# Reading a two-chain antibody interface on ribosomal protein uS19

A glutamate, with a histidine beside it and phenylalanines close by, sets the character of this site: one negative charge in largely aromatic company. It belongs to the small ribosomal subunit protein uS19 from GvMRE, an endosymbiont of the fungus Glomus versiforme. The binder is an antibody Fv, with a heavy chain (HC) and a light chain (LC). The structures and binding effects below are plausible, but they are all computed, not measured.

Target sequence: MTRSSWKLLNVDPELEKKCEEANRAGKVVILETRKRGSVISDKMVGHKFRIHNGKTFFTLEITNEHIGFHFGEFAPTRKVGKHGKAGTH

Starting design, HC then LC: VH: EVQLVESGGGLVQPGGSLRLSCAASGFTLSDHFIHWVRQAPGKGLEWVAVILPASDITAYADSVKGRFTISADTSKNTAYLQMNSLRAEDTAVYYCARYKVTGGGSKAYWGQGTLVTVSS VL: DIQMTQSPSSLSASVGDRVTITCRASQDIGNSLAWYQQKPGKAPKLLIYSASSLASGVPSRFSGSGSGTDFTLTISSLQPEDFATYYCQQSLFGRWTFGQGTKVEIK

This is the structural model for those sequences.
């Protein structure tokens, strides 16, 4: 029971490694990903991600509340409506 | 600069309804997780619900699921908590809250709270 | 459902004391843990986020440590303004769970 089921989720190990290195250095990094189905981990908190949706990048600053969601949930593939004044900037 | 202001609290009988508002200023509410947290008199903090309007994400504590509904009106930069079928144990000060994350640290923003009293 | 258990429920300390508060999660939450301070009649104030990172404007006498299930808040030298109630809080999946609180009182 000590290991969390969320730790079995599909986390990109290269992104996590870069975030861990940045955390040890006390730096904030900006990383890119096209892996919309990969999971946001706790190591990524405080960093920025440019998430590609097939056409453009969406920038997301990671907080604790994003942990466990997929990157694609914050980079929609539809450009109408929710991307306007209210949501994306 | 960043502010959250709760309103809509008051005295209500068991089984009644209230709608709380969380008016945001200094930031665009739809881009952020907005939480409701309550604190019964003399008791600890209890998380109630969360919304991320831009992604249609909501979640509820088990104690309120099915009775409370969180929503947002992005044109008014305001989140809402609709509370139905109220019980005495729902008596509390209700806060709305969010994190702000910066490159050099984080800050949480909490409103001043609004009191809900459920009593006959 | 993640449970957060704080220890102790209350403690008495003198100005200058080193104070340690612990928090245990019912499952592995990584570093998704925050510490809050609350004074009577006021909203909570964030002290520590991501288990060990100091929030903006918080004095350096506050520190956090731990990961996984076991977490500690330390006040290295207690000041008069630090008499308050402290809460831990997990935030996995955008869901918050608070510990029951620890009241730090003047001895």
């Amino acid at each position: 029971m000590t290991r969390s089921s969320w730790k079995l989720l599909n986390v990109d190990p290269e992104l996590e490694k870069k975030c861990e290195e940045a955390n040890r250095a006390g730096k904030v990094v900006i990383l890119e990903t096209r892996k919309r189905g990969s999971v946001i981990s706790d190591k990524m908190v405080g960093h920025k991600f440019r998430i590609h949706n097939g056409k453009t990048f969406f920038t997301l600053e990671i907080t604790n509340e994003h942990i466990g969601f997929h990157f694609g949930e914050f980079a929609p593939t539809r450009k109408v409506g929710k991307h306007g004044k209210a949501g994306t900037h | 600069e960043v502010q959250l202001v709760e309103s809509g609290g008051g005295l209500v009988q068991p089984g009644g309804s209230l709608r709380l508002s969380c008016a945001a200023s200094g930031f665009t509410l739809s881009d952020h997780f907005i939480h409701w947290v309550r604190q019964a008199p003399g008791k600890g903090l209890e998380w109630v619900a969360v919304i991320l309007p831009a992604s249609d994400i909501t979640a509820y504590a088990d104690s309120v699921k099915g009775r409370f509904t969180i929503s947002a009106d992005t044109s008014k930069n305001t989140a809402y908590l609709q509370m139905n079928s109220l019980r005495a144990e729902d008596t509390a000060v209700y806060y709305c809250a969010r994190y702000k994350v910066t490159g050099g640290g984080s800050k949480a923003y909490w409103g001043q709270g609004t009191l809900v009293t459920v009593s006959s | 459902d993640i449970q957060m258990t704080q220890s102790p429920s209350s403690l008495s300390a003198s100005v200058g004391d080193r104070v340690t508060i612990t928090c245990r999660a019912s499952q592995d939450i990584g570093n998704s843990l925050a510490w809050y301070q609350q004074k009577p009649g006021k909203a909570p104030k964030l002290l520590i986020y991501s288990a060990s990172s100091l929030a903006s404007g918080v004095p350096s006498r506050f520190s956090g440590s731990g990961s996984g299930t076991d977490f500690t808040l330390t006040i290295s030298s207690l000041q008069p303004e630090d008499f308050a109630t402290y809460y831990c809080q997990q935030s996995l999946f955008g869901r918050w769970t608070f510990g029951q609180g620890t009241k730090v009182e003047i001895k």

Residues are numbered sequentially along each chain. The glutamate is target Glu65, and in the starting design both chains reach it. HC His35 and LC Trp96 hydrogen-bond to it, HC Phe33 and HC Tyr99 rest against it, and LC Gly94 pairs with it backbone to backbone. The starting design is the first current lead, and a mutant replaces the lead only if it is predicted to bind better.

## The heavy-chain side of Glu65 and Phe74

The predicted effect of HC Phe33Trp + HC Ile57Leu on binding, judged against the current lead, is neutral. Phe33, in CDR-H1, lies against target Glu65, His66 and Phe69. Trp33 keeps all three, adds Phe74 and hydrogen-bonds to His66. In CDR-H2, Ile57 touches Phe69 and Phe74, while Leu57 keeps only Phe74. The pose also shifts, and the gains and losses may simply offset each other. The lead stays as it was.

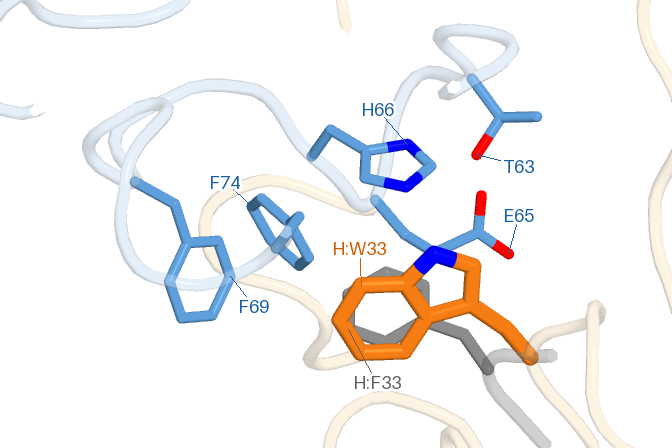
HC Phe33Trp near target Thr63, Glu65, His66, Phe69 and Phe74, with the old side chain gray, the new one orange and the target blue. These views use one predicted model apiece and draw its polar contacts as dashes; the text counts only contacts that most of the models share.

Note on HC Ile57Trp + LC Gly94Arg: predicted binding goes down. Ile57 starts against Phe69 and Phe74, and Gly94, in CDR-L3, starts with its backbone pairing to Glu65. The model cannot place either new residue reliably, so no new contacts can be read. Both replacements are much bulkier, and crowding is a reasonable suspicion. The lead is unchanged.

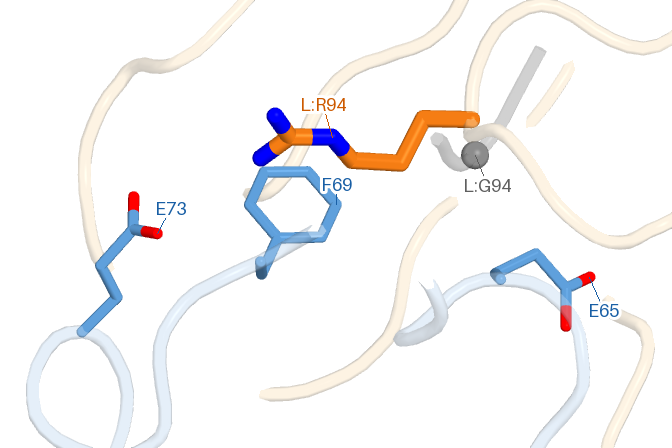
LC Gly94Arg laid onto the earlier design's pose, near target Glu65, Phe69 and Glu73.

## The light-chain loops over Trp6, Ile67 and Asp42

Against the current lead, the HC Thr102Ser + LC Ser50Leu + LC Leu92Ile mutant wins on predicted affinity. Ile92, in CDR-L3, keeps Leu92's contacts with target Trp6 and Ile67. In CDR-H3, Thr102 only grazes Glu61; Ser102 lightly meets Gly46, Glu61, Ile62 and Thr63. In CDR-L2, Ser50 brushes Val45 and Asn64, and Leu50 just Asn64. As the pose shifts, HC Val101 loses Thr63 and LC Gly94 loses its backbone bond to Glu65. These contacts do not explain the gain, which belongs to the trio. This mutant becomes the current lead.

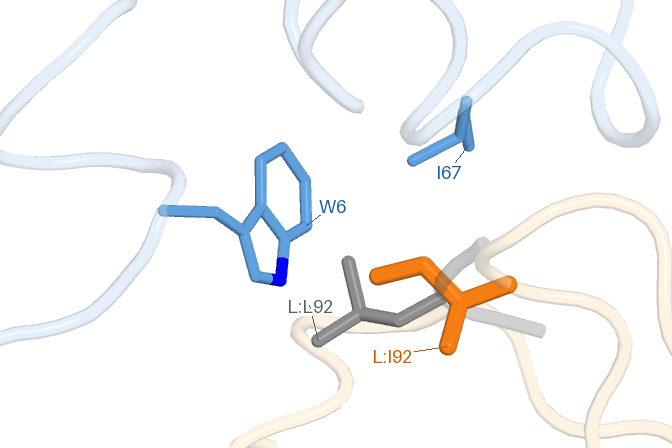
LC Leu92Ile near target Trp6 and Ile67.

The short version for HC Phe33Ser + LC Ile92Leu + LC Trp96Tyr: likely much worse binding. Before the changes, Phe33 covers Glu65, His66, Phe69 and Phe74, Ile92 sits on Trp6 and Ile67, and Trp96 hydrogen-bonds to Glu65. Afterwards, none of the three positions is modelled with confidence. Serine is small and polar, so it probably cannot replace the ring's contact with the target phenylalanines, though the other two changes may contribute. The lead holds.

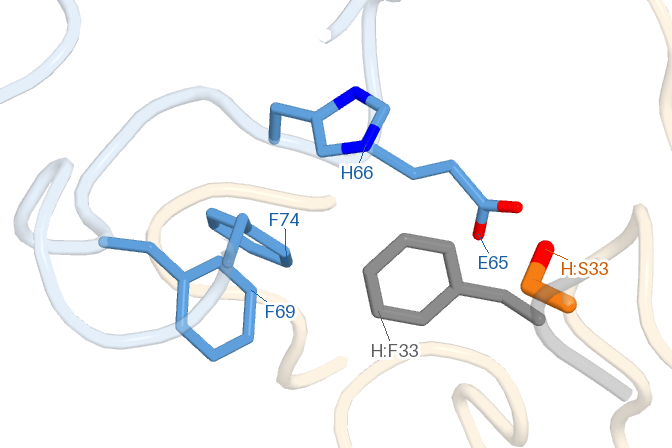
HC Phe33Ser laid onto the earlier design's pose, near target Glu65, His66, Phe69 and Phe74.

Model output for LC Asn31Ser + LC Phe93Lys: improved predicted binding to the target. Asn31, in CDR-L1, merely skims Asp42, whereas Ser31 hydrogen-bonds to it through its backbone and makes a further hydrogen bond to the same residue. In CDR-L3, Phe93 touches Trp6 and Gly68; Lys93 touches Gly68 and Phe69 instead. The backbone pairing with Ile67 survives. The firmer hold on Asp42 may help, but the two changes are not separated. Both carry forward in the new current lead.

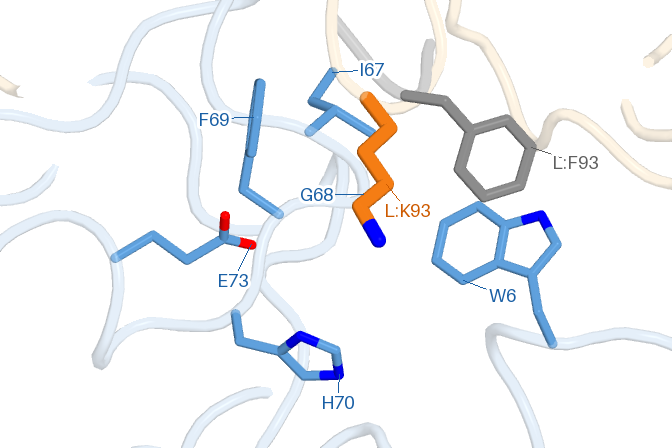
LC Phe93Lys near target Trp6, Ile67, Gly68, Phe69, His70 and Glu73.

## Where the chains converge on Glu65 and Phe69

The predicted effect of HC Phe33Leu + HC Ser55Ala + LC Gly94Ser on binding, judged against the current lead, is a large reduction. Phe33 now lies on Glu65, Phe69 and Phe74, while Ser55 lightly meets Glu73 and Phe74, and Gly94 lightly meets Glu65 and Phe69. No replacement gets a dependable position. Leucine is greasy but not aromatic, which may matter beside two phenylalanines. The result still belongs to all three changes, and the lead remains.

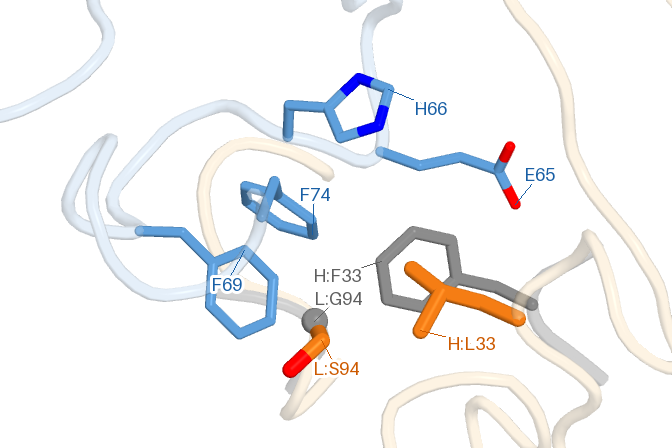
HC Phe33Leu and LC Gly94Ser laid onto the earlier design's pose, near target Glu65, His66, Phe69 and Phe74.

Note on HC Phe33Ala + LC Ile92Arg + LC Lys93Gly: predicted binding goes down, and by a wide margin. Ala33 still touches Glu65, and its backbone hydrogen-bonds there, but Phe69 and Phe74 are lost. Arg92 gives up Ile92's contact with Trp6 for glancing ones with Val39, Ile67 and Gly68. Gly93 keeps the backbone pairing with Ile67 but loses Gly68 and Phe69. The pose shifts too: HC Tyr99 gains a backbone hydrogen bond to Asn64, and LC Ser31 loses one of its hydrogen bonds to Asp42. The likely problem is lost side-chain surface, shared across the trio. The lead does not move.

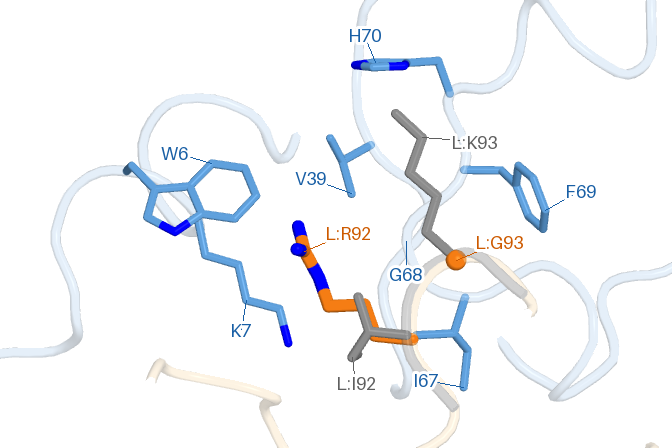
LC Ile92Arg and LC Lys93Gly near target Trp6, Lys7, Val39, Ile67, Gly68, Phe69 and His70.

Against the current lead, the HC Ile57Leu + LC Gln27Arg mutant ties on predicted affinity. Leu57 keeps Ile57's contacts with Phe69 and Phe74. Gln27, in CDR-L1, only brushes Trp6, and Arg27 finds no lasting partner. Isoleucine and leucine are alike in size and greasiness, which fits the flat result. The lead is kept.

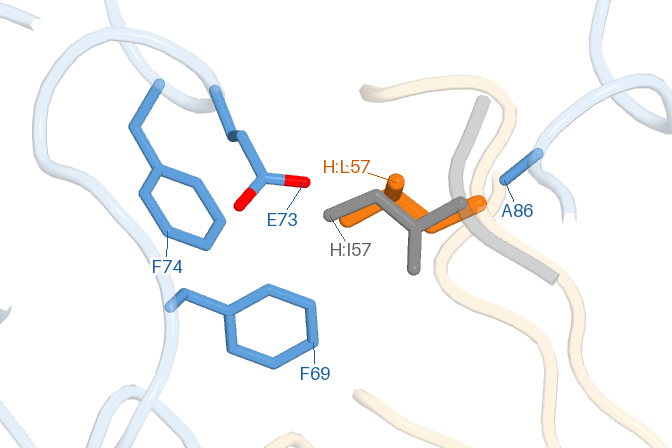
HC Ile57Leu near target Phe69, Glu73, Phe74 and Ala86.

## From Asn64 across to the light-chain tip

The short version for HC Tyr99His + LC Gly30Asn + LC Lys93Tyr: likely far worse binding. Tyr99, in CDR-H3, rests on Asn64; Gly30, in CDR-L1, skims Lys7 and Asp42; Lys93 touches Gly68 and Phe69 and pairs with Ile67 through its backbone. The model is unsure where any of the new side chains goes. Lys93Tyr swaps a flexible charged chain for a bulky ring, a possible cause, but nothing here isolates it. The lead stands.

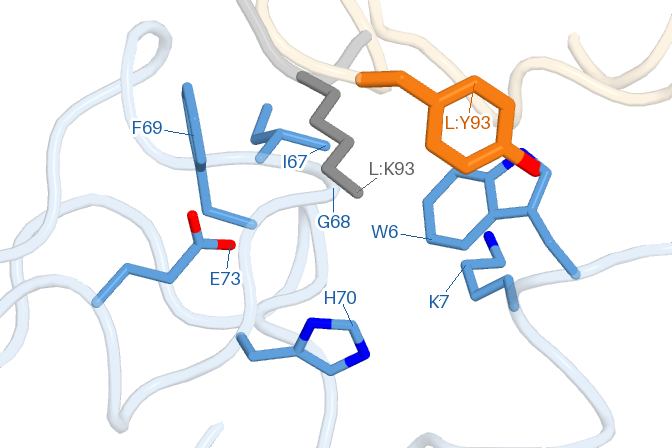
LC Lys93Tyr laid onto the earlier design's pose, near target Trp6, Lys7, Ile67, Gly68, Phe69, His70 and Glu73.

Model output for HC Phe33Trp + LC Ser32Ile: impaired predicted binding to the target. Trp33 keeps Glu65, Phe69 and Phe74 and gains His66, including a hydrogen bond. Ile32, in CDR-L1, spreads from Ile67 alone to Trp6, Asp42, Asn64 and Ile67. Meanwhile HC Val101 trades Asn64 for Thr63, and LC Ser31 loses its backbone hydrogen bond to Asp42. More contact does not bring a better prediction here; greasy Ile32 beside polar Asp42 and Asn64 may be a poor match. The lead is retained.

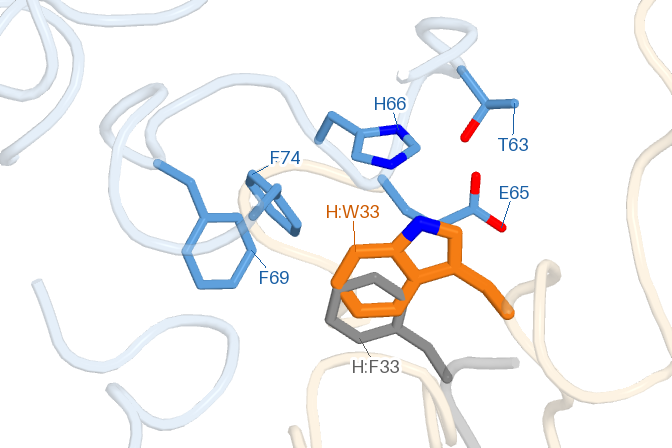
HC Phe33Trp near target Thr63, Glu65, His66, Phe69 and Phe74.

The predicted effect of HC Leu52Trp + HC Ser102Tyr + LC Gly94Tyr on binding, judged against the current lead, is a large reduction. Leu52, in CDR-H2, sits on Phe74; Ser102 skims Glu61 and Thr63; Gly94 skims Glu65 and Phe69. All three replacements lack a trustworthy placement. Each is a large aromatic, so overcrowding is plausible, with no way to say where. The lead persists.

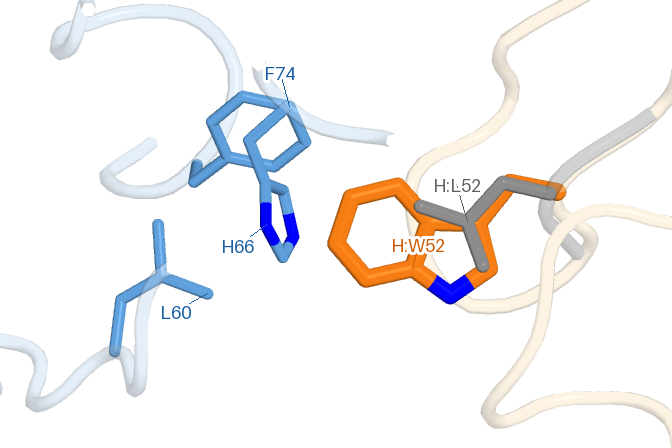
HC Leu52Trp laid onto the earlier design's pose, near target Leu60, His66 and Phe74.

Note on HC Phe33Lys + LC Lys93Phe: predicted binding goes down sharply. Phe33's contacts with Glu65, Phe69 and Phe74 have no reliable successor, and Phe93 is not confidently placed either. The starting design already carried Phe93, so Lys33, charged and without a ring, is the likelier culprit, though not a proven one. The lead is untouched.

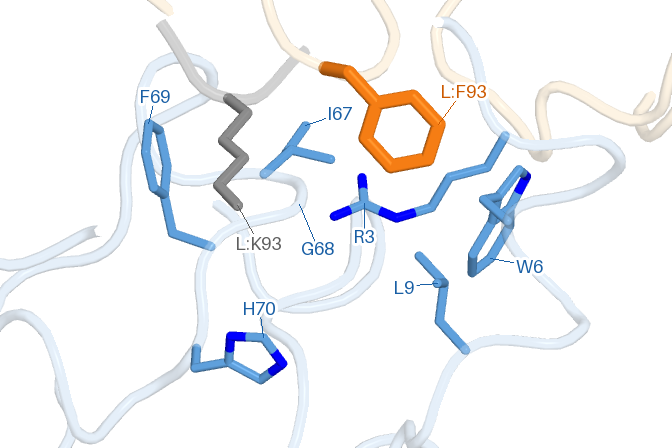
LC Lys93Phe near target Arg3, Trp6, Leu9, Ile67, Gly68, Phe69 and His70.

## The outer edges: Lys7, Pro76 and Val45

Against the current lead, the HC Tyr99His + LC Asp28Glu mutant ties on predicted affinity. His99 hydrogen-bonds to Asn64, where Tyr99 simply rested on it. Asp28, in CDR-L1, grazes Trp6; Glu28 touches Ser4 and Lys7, hydrogen-bonds to Ser4 through its backbone and forms a salt bridge with Lys7. HC Val101 loses Asn64. Opposite charges suit each other, but any benefit may be offset elsewhere. The lead continues.

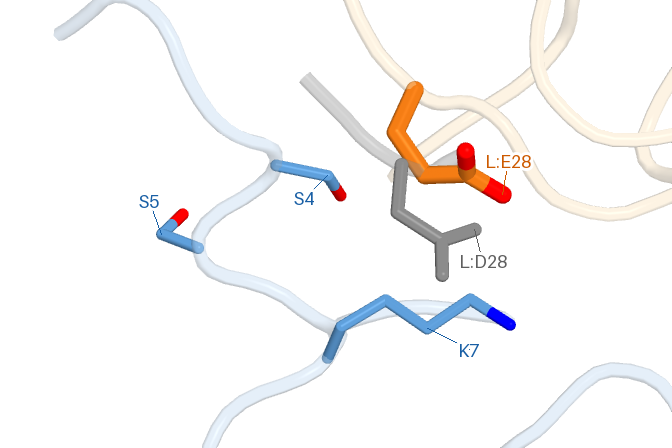
LC Asp28Glu near target Ser4, Ser5 and Lys7.

The short version for HC Pro53Val + HC Asp56Gly: likely no change. Both positions are in CDR-H2, and neither has a steady contact with the target before or after. With nothing gained or lost there, a flat prediction is unsurprising. The lead is the same.

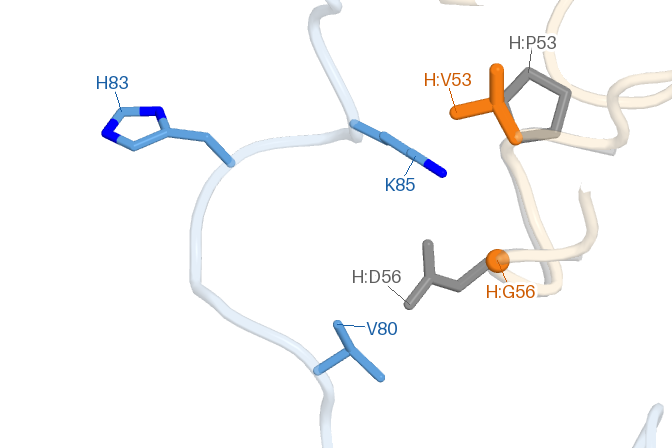
HC Pro53Val and HC Asp56Gly near target Val80, His83 and Lys85.

Model output for HC Ser55Ile + HC Ser106Leu: improved predicted binding to the target. Ser55 only skims Glu73 and Phe74, while Ile55 settles against Phe74 and Pro76. Ser106, in CDR-H3, has no steady partner; Leu106 reaches Val45, Thr63 and Asn64. Nearby, HC Tyr99 gains Thr63 and Glu65, and HC Val101 gains Gly46 but loses Asn64, as HC Ile57 loses Phe74. Two polar side chains become greasy ones with more to cover, a likely reason for the gain, though the pair is not separated. This mutant becomes the lead.

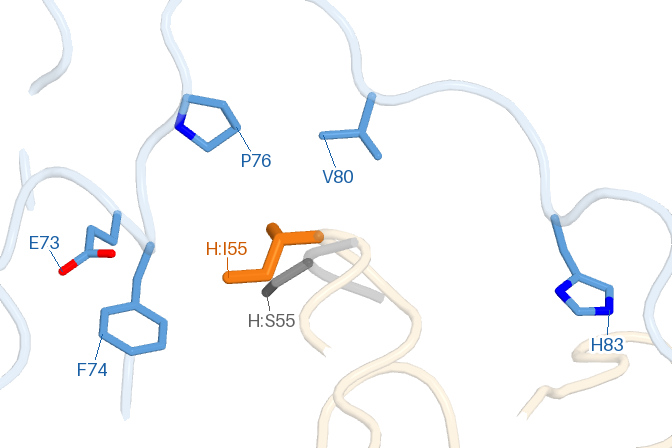
HC Ser55Ile near target Glu73, Phe74, Pro76, Val80 and His83.

## The finished interface

That last mutant is the best design overall, predicted to bind far better than the starting design. It carries HC Thr102Ser, Ser55Ile and Ser106Leu, with LC Ser50Leu, Leu92Ile, Asn31Ser and Phe93Lys.

Final design, HC then LC: VH: EVQLVESGGGLVQPGGSLRLSCAASGFTLSDHFIHWVRQAPGKGLEWVAVILPAIDITAYADSVKGRFTISADTSKNTAYLQMNSLRAEDTAVYYCARYKVSGGGLKAYWGQGTLVTVSS VL: DIQMTQSPSSLSASVGDRVTITCRASQDIGSSLAWYQQKPGKAPKLLIYLASSLASGVPSRFSGSGSGTDFTLTISSLQPEDFATYYCQQSIKGRWTFGQGTKVEIK

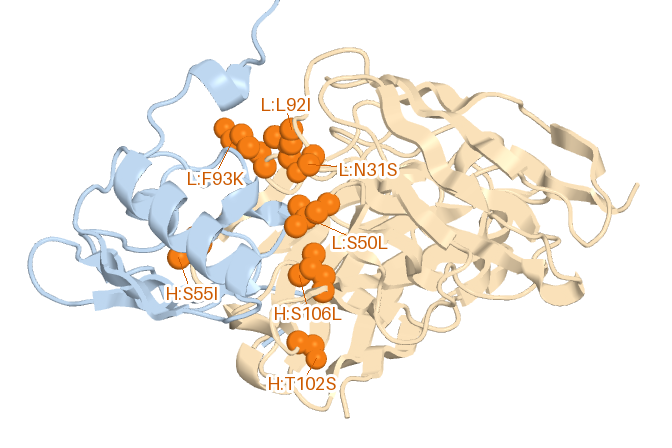
The whole final complex, with the target pale blue, the binder pale orange and the side chains that differ from the start shown as orange spheres.

## What this target wants from a binder

The predictions favor an aromatic side chain at HC 33, facing Glu65, Phe69 and Phe74. Phenylalanine is the safe choice. Tryptophan ties once and falls behind once, each time with a second change, while serine, leucine, alanine and lysine all appear in mutants predicted far worse.

Around Phe74, they favor greasy side chains of moderate size. Isoleucine and leucine look interchangeable at HC 57, and Ile55 and Leu106 arrive together in a predicted gain. Tryptophan at HC 52 or 57 appears only in losing combinations.

On the light chain, a compact greasy residue at LC 92 suits Trp6, serine at LC 31 suits Asp42, and an acid at LC 28 suits Lys7. Lys93 is worth keeping: glycine, tyrosine and phenylalanine there all come with large predicted losses, though never alone. Gly94 is also best left in place, since arginine, serine and tyrosine each appear in weaker mutants.

The patterns to avoid are losing the ring at HC 33, adding bulk at LC 94 and counting contacts as if more were always better. Most of these changes were tested in company, so each is a lead to test singly, not a settled rule.